The site on this bacterial antibiotic biosynthesis monooxygenase poses a problem of mixed chemistry. Helices studded with charged and amide side chains lie beside a strand, with hydrophobic residues among them, so a binder must cover greasy surface while accommodating polar groups. None of these nanobodies was made or assayed; structures and outcomes alike were computed.

Target sequence: MIKVIMERTIKGRNVSEIVRLLRMLRVKAMQQPGYISGETLHAIDDPNSYLVISTWENLKDWEAWFNNPERQKLQAELDKYLEVPTNMRIFTY

Starting nanobody, numbered sequentially along the chain: QLQLVESGGGLVQAGGSMRLSCAASRNSRIIGMGWHRQAPGKQRELVAKIGIVTIDYADSVKGRFTISRDNTKNTVYLQMNSLKVEDTAVYYCAAQTNRGLFDYWGQGTQVTVSS

Co-folded model of the target and the binder:
């Protein structure tokens, strides 16, 4: 079991489109083998800072999702709204 | 900046072997590394990639090429055996970071297979 931690910092004020893209990414991820759960949080001190925590059965299943063309397309759309590239870390026991 | 430097290309006879190396200047959260090639007049194609736990090959090279990685040297290798004339191409090393796309590319190394 692994946890994938993603930090995203959004530029500007396109909140509804960003929320839509994050929801689409979650829906697609939930359909993947090995998906367990996900949470989307934002920082109290910075409303443009988003934290996504996802839990997967194993690293192989997550890697298959990471390389999925639909995910890559949605991530490319989301990237238009980011101040910096997504910061991602993967944790295991 | 992440830089990728290929080495090991050159001229080889059909049926021969060659090993390509690609050194990364930093281990800046590289998720995967791979080799692509471009033959004259053709589009660039994926040859092999090595992720965190998975390895993928193009059908045309399965059983002949082997990708491996030495994380202590930030280096990926492509062992090419049973080379064919159609393997002639410029081979590019590429790196995949947290965006999930191959965003970083080497300058390429020529591999020429003569019959």
């Amino acid at each position: 079991m692994i946890k994938v931690i993603m930090e995203r910092t959004i530029k500007g004020r396109n909140v509804s489109e960003i929320v839509r893209l994050l929801r689409m990414l979650r829906v697609k991820a939930m359909q993947q083998p090995g998906y367990i759960s996900g949470e989307t949080l934002h920082a109290i001190d910075d409303p443009n800072s988003y934290l996504v925590i996802s839990t997967w059965e194993n690293l192989k299943d997550w890697e298959a999702w990471f390389n999925n063309p639909e995910r890559q397309k949605l991530q490319a759309e989301l990237d238009k709204y980011l101040e910096v590239p997504t910061n991602m870390r993967i944790f295991t026991y | 900046q992440l830089q990728l430097v290929e080495s090991g290309g050159g001229l080889v006879q059909a049926g021969g072997s060659m090993r390509l190396s690609c050194a990364a200047s930093r281990n800046s959260r590289i998720i995967g590394m791979g080799w692509h090639r471009q033959a004259p007049g053709k589009q660039r194609e994926l040859v092999a990639k090595i992720g965190i736990v998975t390895i993928d090959y193009a059908d045309s090279v399965k059983g002949r090429f082997t990708i491996s990685r030495d994380n202590t040297k930030n280096t990926v290798y492509l062992q090419m055996n049973s080379l064919k004339v159609e393997d002639t191409a410029v081979y590019y090393c590429a790196a995949q970071t947290n965006r999930g796309l191959f965003d970083y590319w080497g300058q390429g190394t020529q591999v020429t297979v003569s019959s």

The first trial changed the binder's Gly51 to Arg in CDR2 and Thr97 to Trp in CDR3. Binding was predicted to trail that of the starting design, which remained the running best. The original residues only grazed the target's Glu63 and Phe66, respectively, and the variant could not be placed reliably. Either bulky replacement may have crowded the interface.

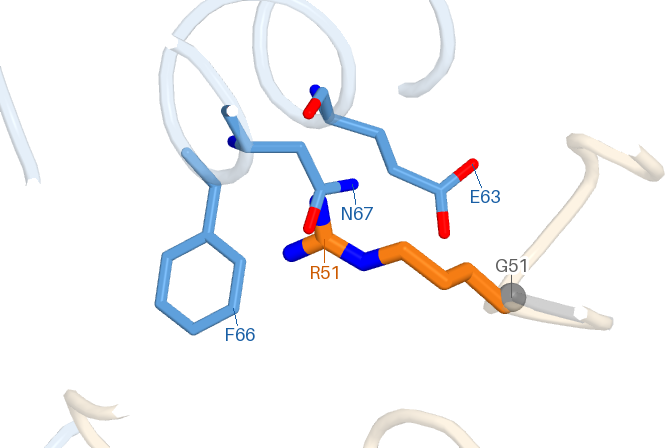
Gly51 to Arg overlaid on the earlier pose near target Glu63, Phe66 and Asn67, with the old side chain gray, the new one orange and target residues blue. Throughout, dashed lines are the polar contacts of just the one model drawn; the description keeps to bonds found in a majority of the models.

Next, Gly100 to Phe in CDR3 performed worse against the target than the running best in the calculations. The glycine backbone had hydrogen-bonded to the target's Gln72, and no dependable pose emerged with phenylalanine. The loop may need glycine's small size or conformational freedom here.

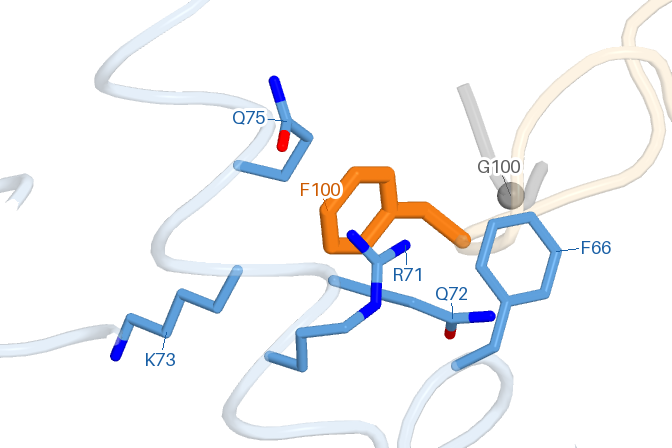
Gly100 to Phe overlaid on the earlier pose near target Phe66, Arg71, Gln72 and Gln75.

With Ile52 to Phe in CDR2 and Asn98 to Ser in CDR3, the binder was expected to bind far better, and both were carried forward. Phe52 kept isoleucine's contact with target Leu59 and its backbone hydrogen bond to Glu63, and added packing against Glu63 and Ile90. Ser98 preserved a hydrogen bond to the target's Thr86 backbone and lay against Thr86 as well as Met88, although the binder's Arg99 lost its backbone bond to target Arg71. Better hydrophobic coverage by the ring is an attractive explanation, but neither change was tried alone.

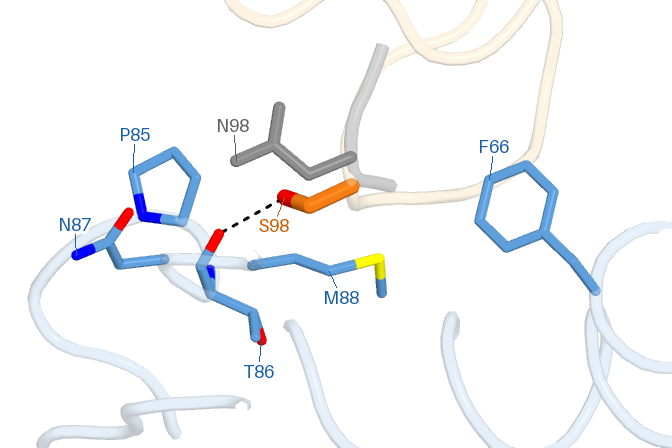
Asn98 to Ser beside target Phe66, Pro85, Thr86 and Met88.

Thr97 to Gly in CDR3 came out tighter in the prediction and became the running best. Both residues merely brushed the target's Phe66, so the differences lay elsewhere. The binder's Lys49 gained a hydrogen bond to target Asn67, and its Arg99 regained the bond to target Arg71 and met Gln75, while its Ser98 left target Met88. Glycine perhaps let the loop settle more comfortably.

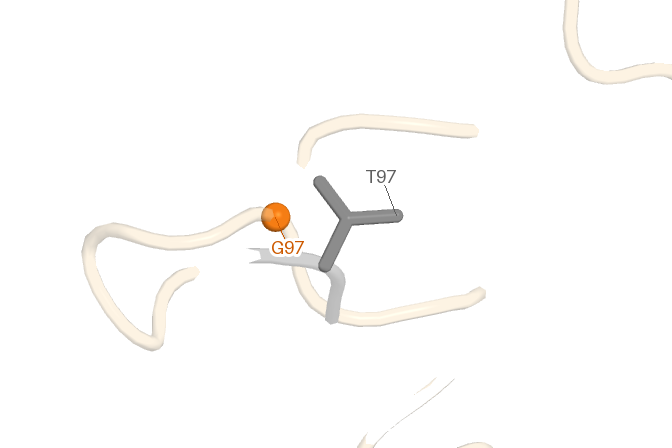
Thr97 to Gly, with no target residue near enough to draw.

Arg99 to Trp in CDR3 greatly weakened modelled binding. Tryptophan retained arginine's backbone bond to the target's Arg71 and its packing against Gln75 and Ala76, and added packing and a hydrogen bond at Asp79. The binder's Ile31 lost touch with target Met88, but the contacts hardly explained so large a drop.

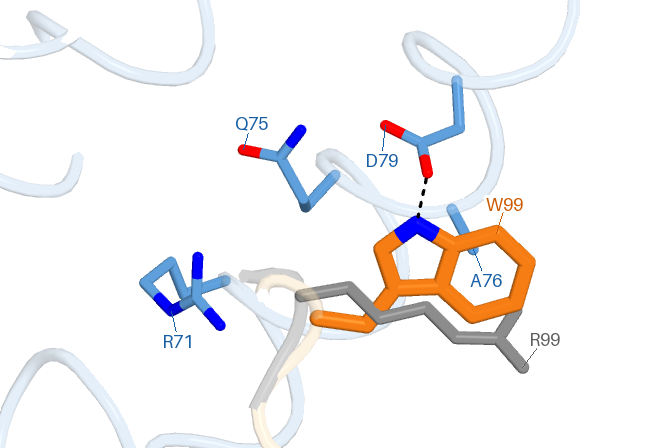
Arg99 to Trp beside target Arg71, Gln75, Ala76 and Asp79.

With Thr54 to Arg in CDR2, predicted binding deteriorated sharply. Threonine had hydrogen-bonded to the target's Glu63 through both backbone and hydroxyl, and the variant had no trustworthy pose. Arginine might seem a natural partner for glutamate, but was probably too long to reproduce that close arrangement.

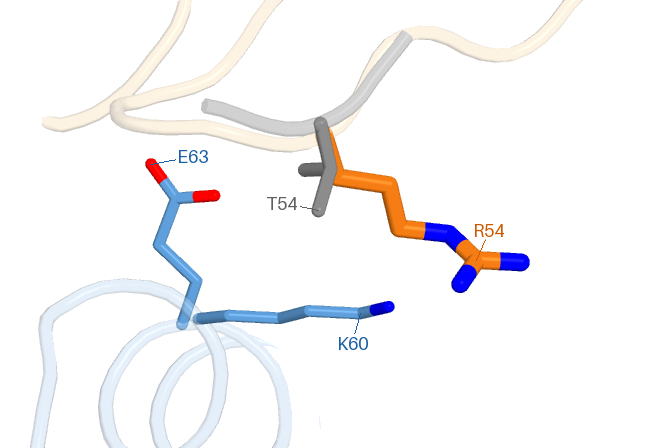
Thr54 to Arg overlaid on the earlier pose near target Lys60 and Glu63.

The next trial paired Lys49 to Arg in CDR2 with Ser98 to Trp in CDR3, and computed binding fell far behind that of the running best. Arg49 lost lysine's hydrogen bond to the target's Asn67. Ser98 had rested on target Thr86, with a backbone bond to Arg71; tryptophan gave up that bond and spread across Asp79, Pro85 and Thr86. The binder's Arg99 gained a salt bridge to target Asp79, but its Arg29, Ile31 and Gln96 all lost packing. Either change could have contributed.

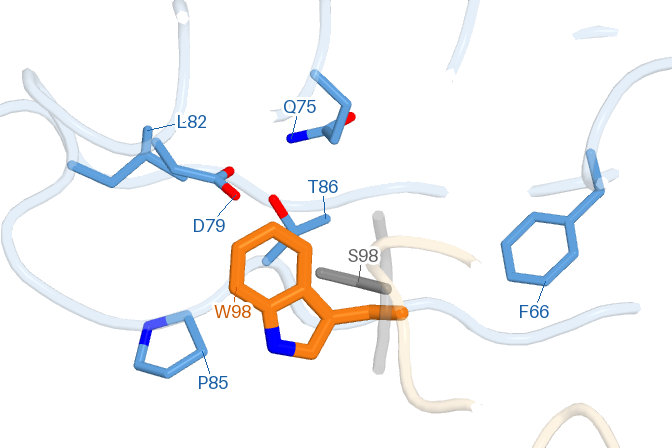
Ser98 to Trp among target Asp79, Leu82, Pro85 and Thr86.

Ser98 to Trp together with Arg99 to Gln performed far worse than the running best in the model. Trp98 covered the target's Gln75, Asp79, Leu82, Pro85 and Thr86, while Gln99 kept arginine's contacts and hydrogen-bonded to target Asp79. Again, binder position 98 lost its bond to target Arg71, and binder Ile31 left target Met88. The shared tryptophan was suspect, though never isolated.

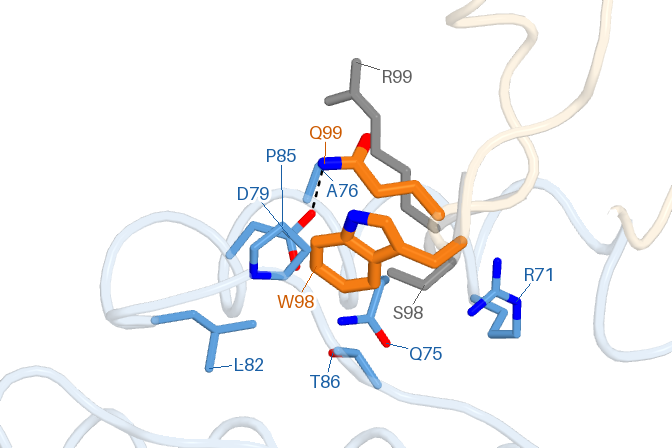
Ser98 to Trp and Arg99 to Gln near target Arg71, Gln75, Asp79 and Thr86.

With Thr54 to Pro in CDR2, the binder was expected to bind far worse. No convincing pose was obtained. Proline has neither a backbone NH nor a hydroxyl, so it presumably could not replace threonine's hydrogen bonds to the target's Glu63.

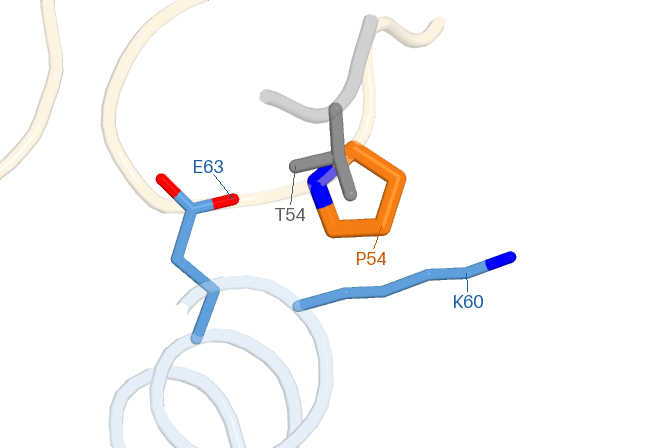
Thr54 to Pro overlaid on the earlier pose near target Lys60 and Glu63.

Ser98 to Asp in CDR3 was computed to be tighter than the running best and was kept. Aspartate retained serine's backbone bond to the target's Arg71 and its contact with Thr86. It added hydrogen bonds to Gln75 and to Thr86's side chain and backbone, and lay against Gln75 and Pro85. This network apparently outweighed the nearby negative charge of target Asp79, along with the loss of the contacts between binder Ile31 and target Met88 and between binder Arg99 and target Arg71.

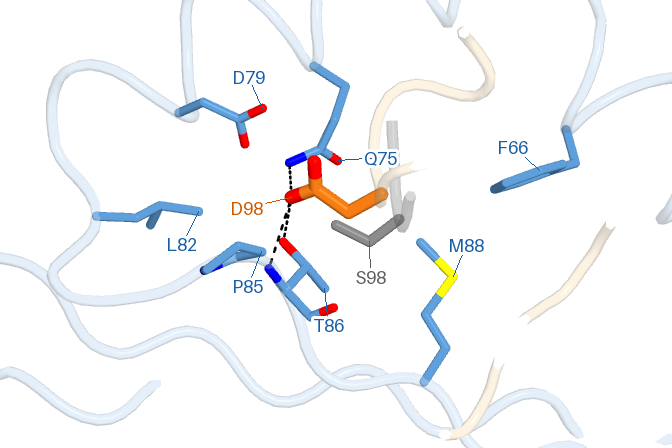
Ser98 to Asp among target Gln75, Asp79, Pro85 and Thr86.

Arg29 to Asn in CDR1 left predicted binding about where it was and was not adopted. Asparagine still lay against the target's Arg89, without the like charge, but arginine's hydrogen bond to target Asn87 disappeared, as did the packing of binder Leu101 against target Gln72. Relief and loss may have cancelled.

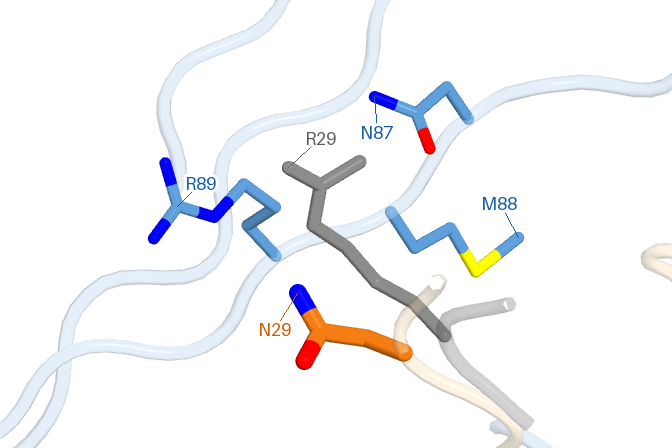
Arg29 to Asn beside target Asn87, Met88 and Arg89.

After Phe52 to Trp in CDR2 and Tyr104 to Ser in CDR3, modelled binding declined relative to the running best. Trp52 held on to the target's Leu59 and Glu63 but lost Ile90, and the binder's Lys49 lost its bond to target Asn67. Tyr104 had only skimmed target Pro85, and serine made no lasting contact. The larger ring may have fitted poorly, though removing the tyrosine could also have mattered.

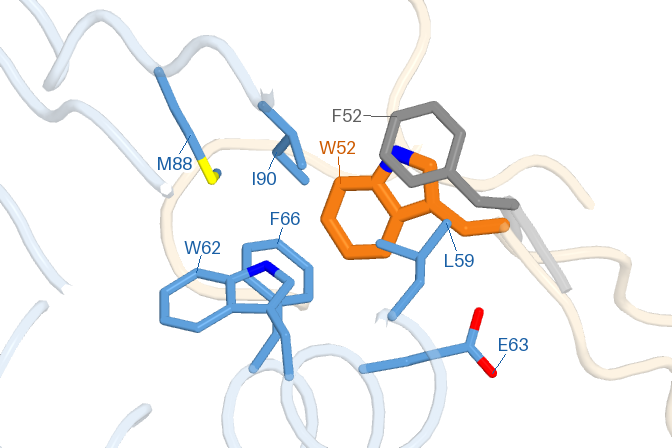
Phe52 to Trp among target Leu59, Trp62, Glu63 and Ile90.

Arg29 to Asn was then combined with Ile31 to Tyr, also in CDR1. Predicted binding surpassed that of the running best, and both were carried forward. Ile31 had lain against the target's Trp62 and Phe66; tyrosine covered Phe66 and Met88 and hydrogen-bonded to the Met88 backbone. Asn29 made only glancing contacts, while the binder's Phe52 picked up target Trp62 and its Asp98 lost packing against target Gln75. Since Asn29 alone had been neutral, tyrosine probably supplied the gain, although the two might have cooperated.

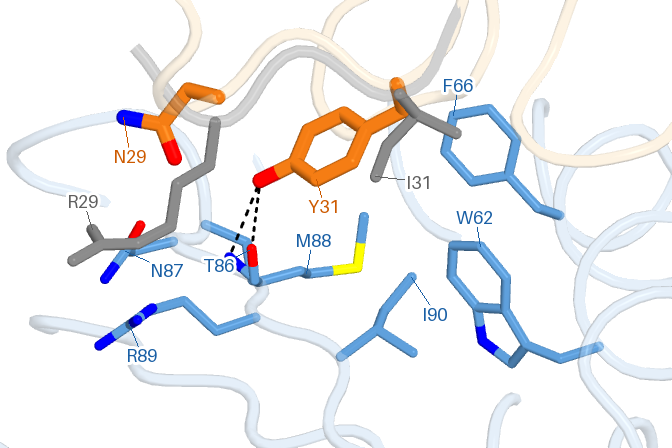
Ile31 to Tyr and Arg29 to Asn near target Trp62, Phe66, Met88 and Arg89.

Against the target, the Leu101 to Ser variant was predicted to perform worse than the running best. This CDR3 leucine had leaned on the target's Gln72, which serine scarcely reached. Even a polar side chain, it seemed, offered useful surface for packing.

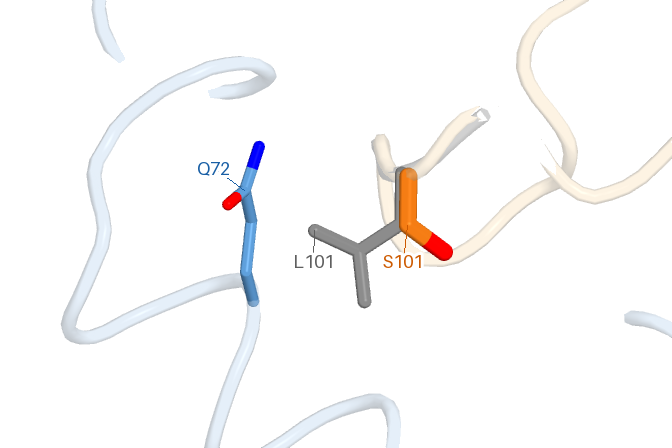
Leu101 to Ser beside target Gln72.

With Asn29 to Thr in CDR1, the binder was expected to bind less well. Asparagine's light touch on the target's Thr86, Asn87 and Met88 vanished, and the hydrogen bond from binder Tyr31 moved from the backbone of target Met88 to that of Thr86. Position 29 may therefore have acted indirectly, by positioning the tyrosine.

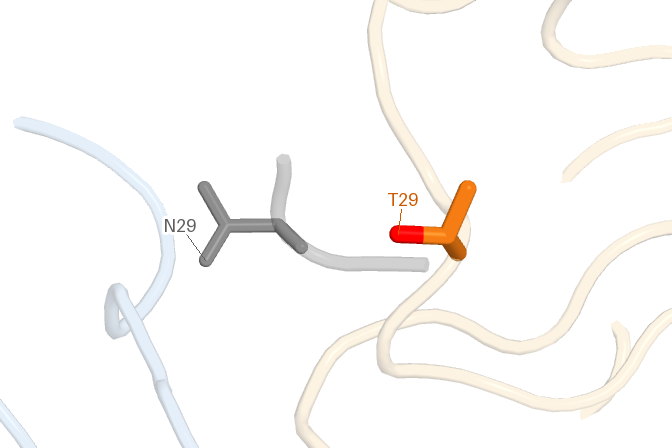
Asn29 to Thr, with the old binder overlaid on the new pose and no target residue near enough to draw.

With Tyr31 to Phe in CDR1 and Arg99 to Lys in CDR3, computed binding held steady, and the running best stood. Phe31 lost the bond to the target's Met88 backbone but added Ile90 to its packing, and Lys99 reached target Asp79 as well as Gln75 and Ala76. The binder's Asn29 gained bonds to the target backbone at Thr86 and Met88, while its Asp98 lost those to target Gln75 and the Thr86 backbone. These exchanges may have balanced.

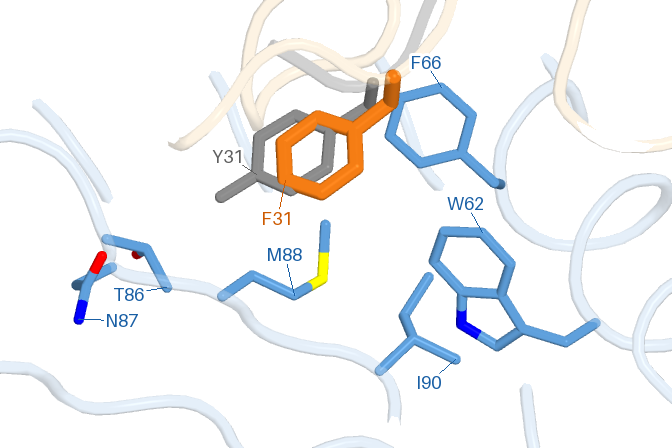
Tyr31 to Phe among target Trp62, Phe66, Met88 and Ile90.

The best design overall carried Arg29 to Asn, Ile31 to Tyr, Ile52 to Phe, Thr97 to Gly and Asn98 to Asp. It was predicted to bind far better than the start, through a confidently modelled interface.

Final sequence: QLQLVESGGGLVQAGGSMRLSCAASRNSNIYGMGWHRQAPGKQRELVAKIGFVTIDYADSVKGRFTISRDNTKNTVYLQMNSLKVEDTAVYYCAAQGDRGLFDYWGQGTQVTVSS

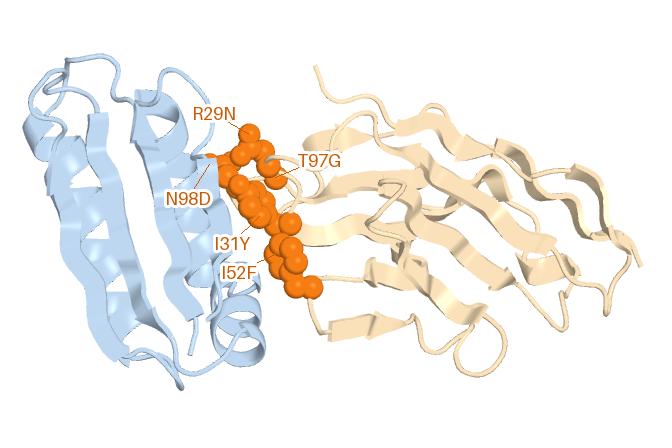
The final complex, with the target pale blue, the binder pale orange and side chains that differ from the start as orange spheres.

For this target, the predictions favor aromatic rings at binder positions 31 and 52, covering the target's Leu59, Trp62, Phe66, Met88 and Ile90. They favor holding target Glu63 with the backbone of binder residues 52 to 54 and the hydroxyl of Thr54. In CDR3, where Gln96 bonds to target Asn67, they favor glycine at 97 and 100, a compact hydrogen-bond acceptor such as aspartate at 98, a long and probably positive side chain at 99, and leucine at 101 against target Gln72. At binder position 29, they prefer asparagine to threonine.

They disfavor arginine or proline at binder position 54, tryptophan at 99, phenylalanine at 100 and serine at 101. On the weaker evidence of paired changes, they also argue against arginine at 51 and tryptophan at 52, 97 or 98. Extra contacts from a bigger side chain were no guarantee of better predicted binding.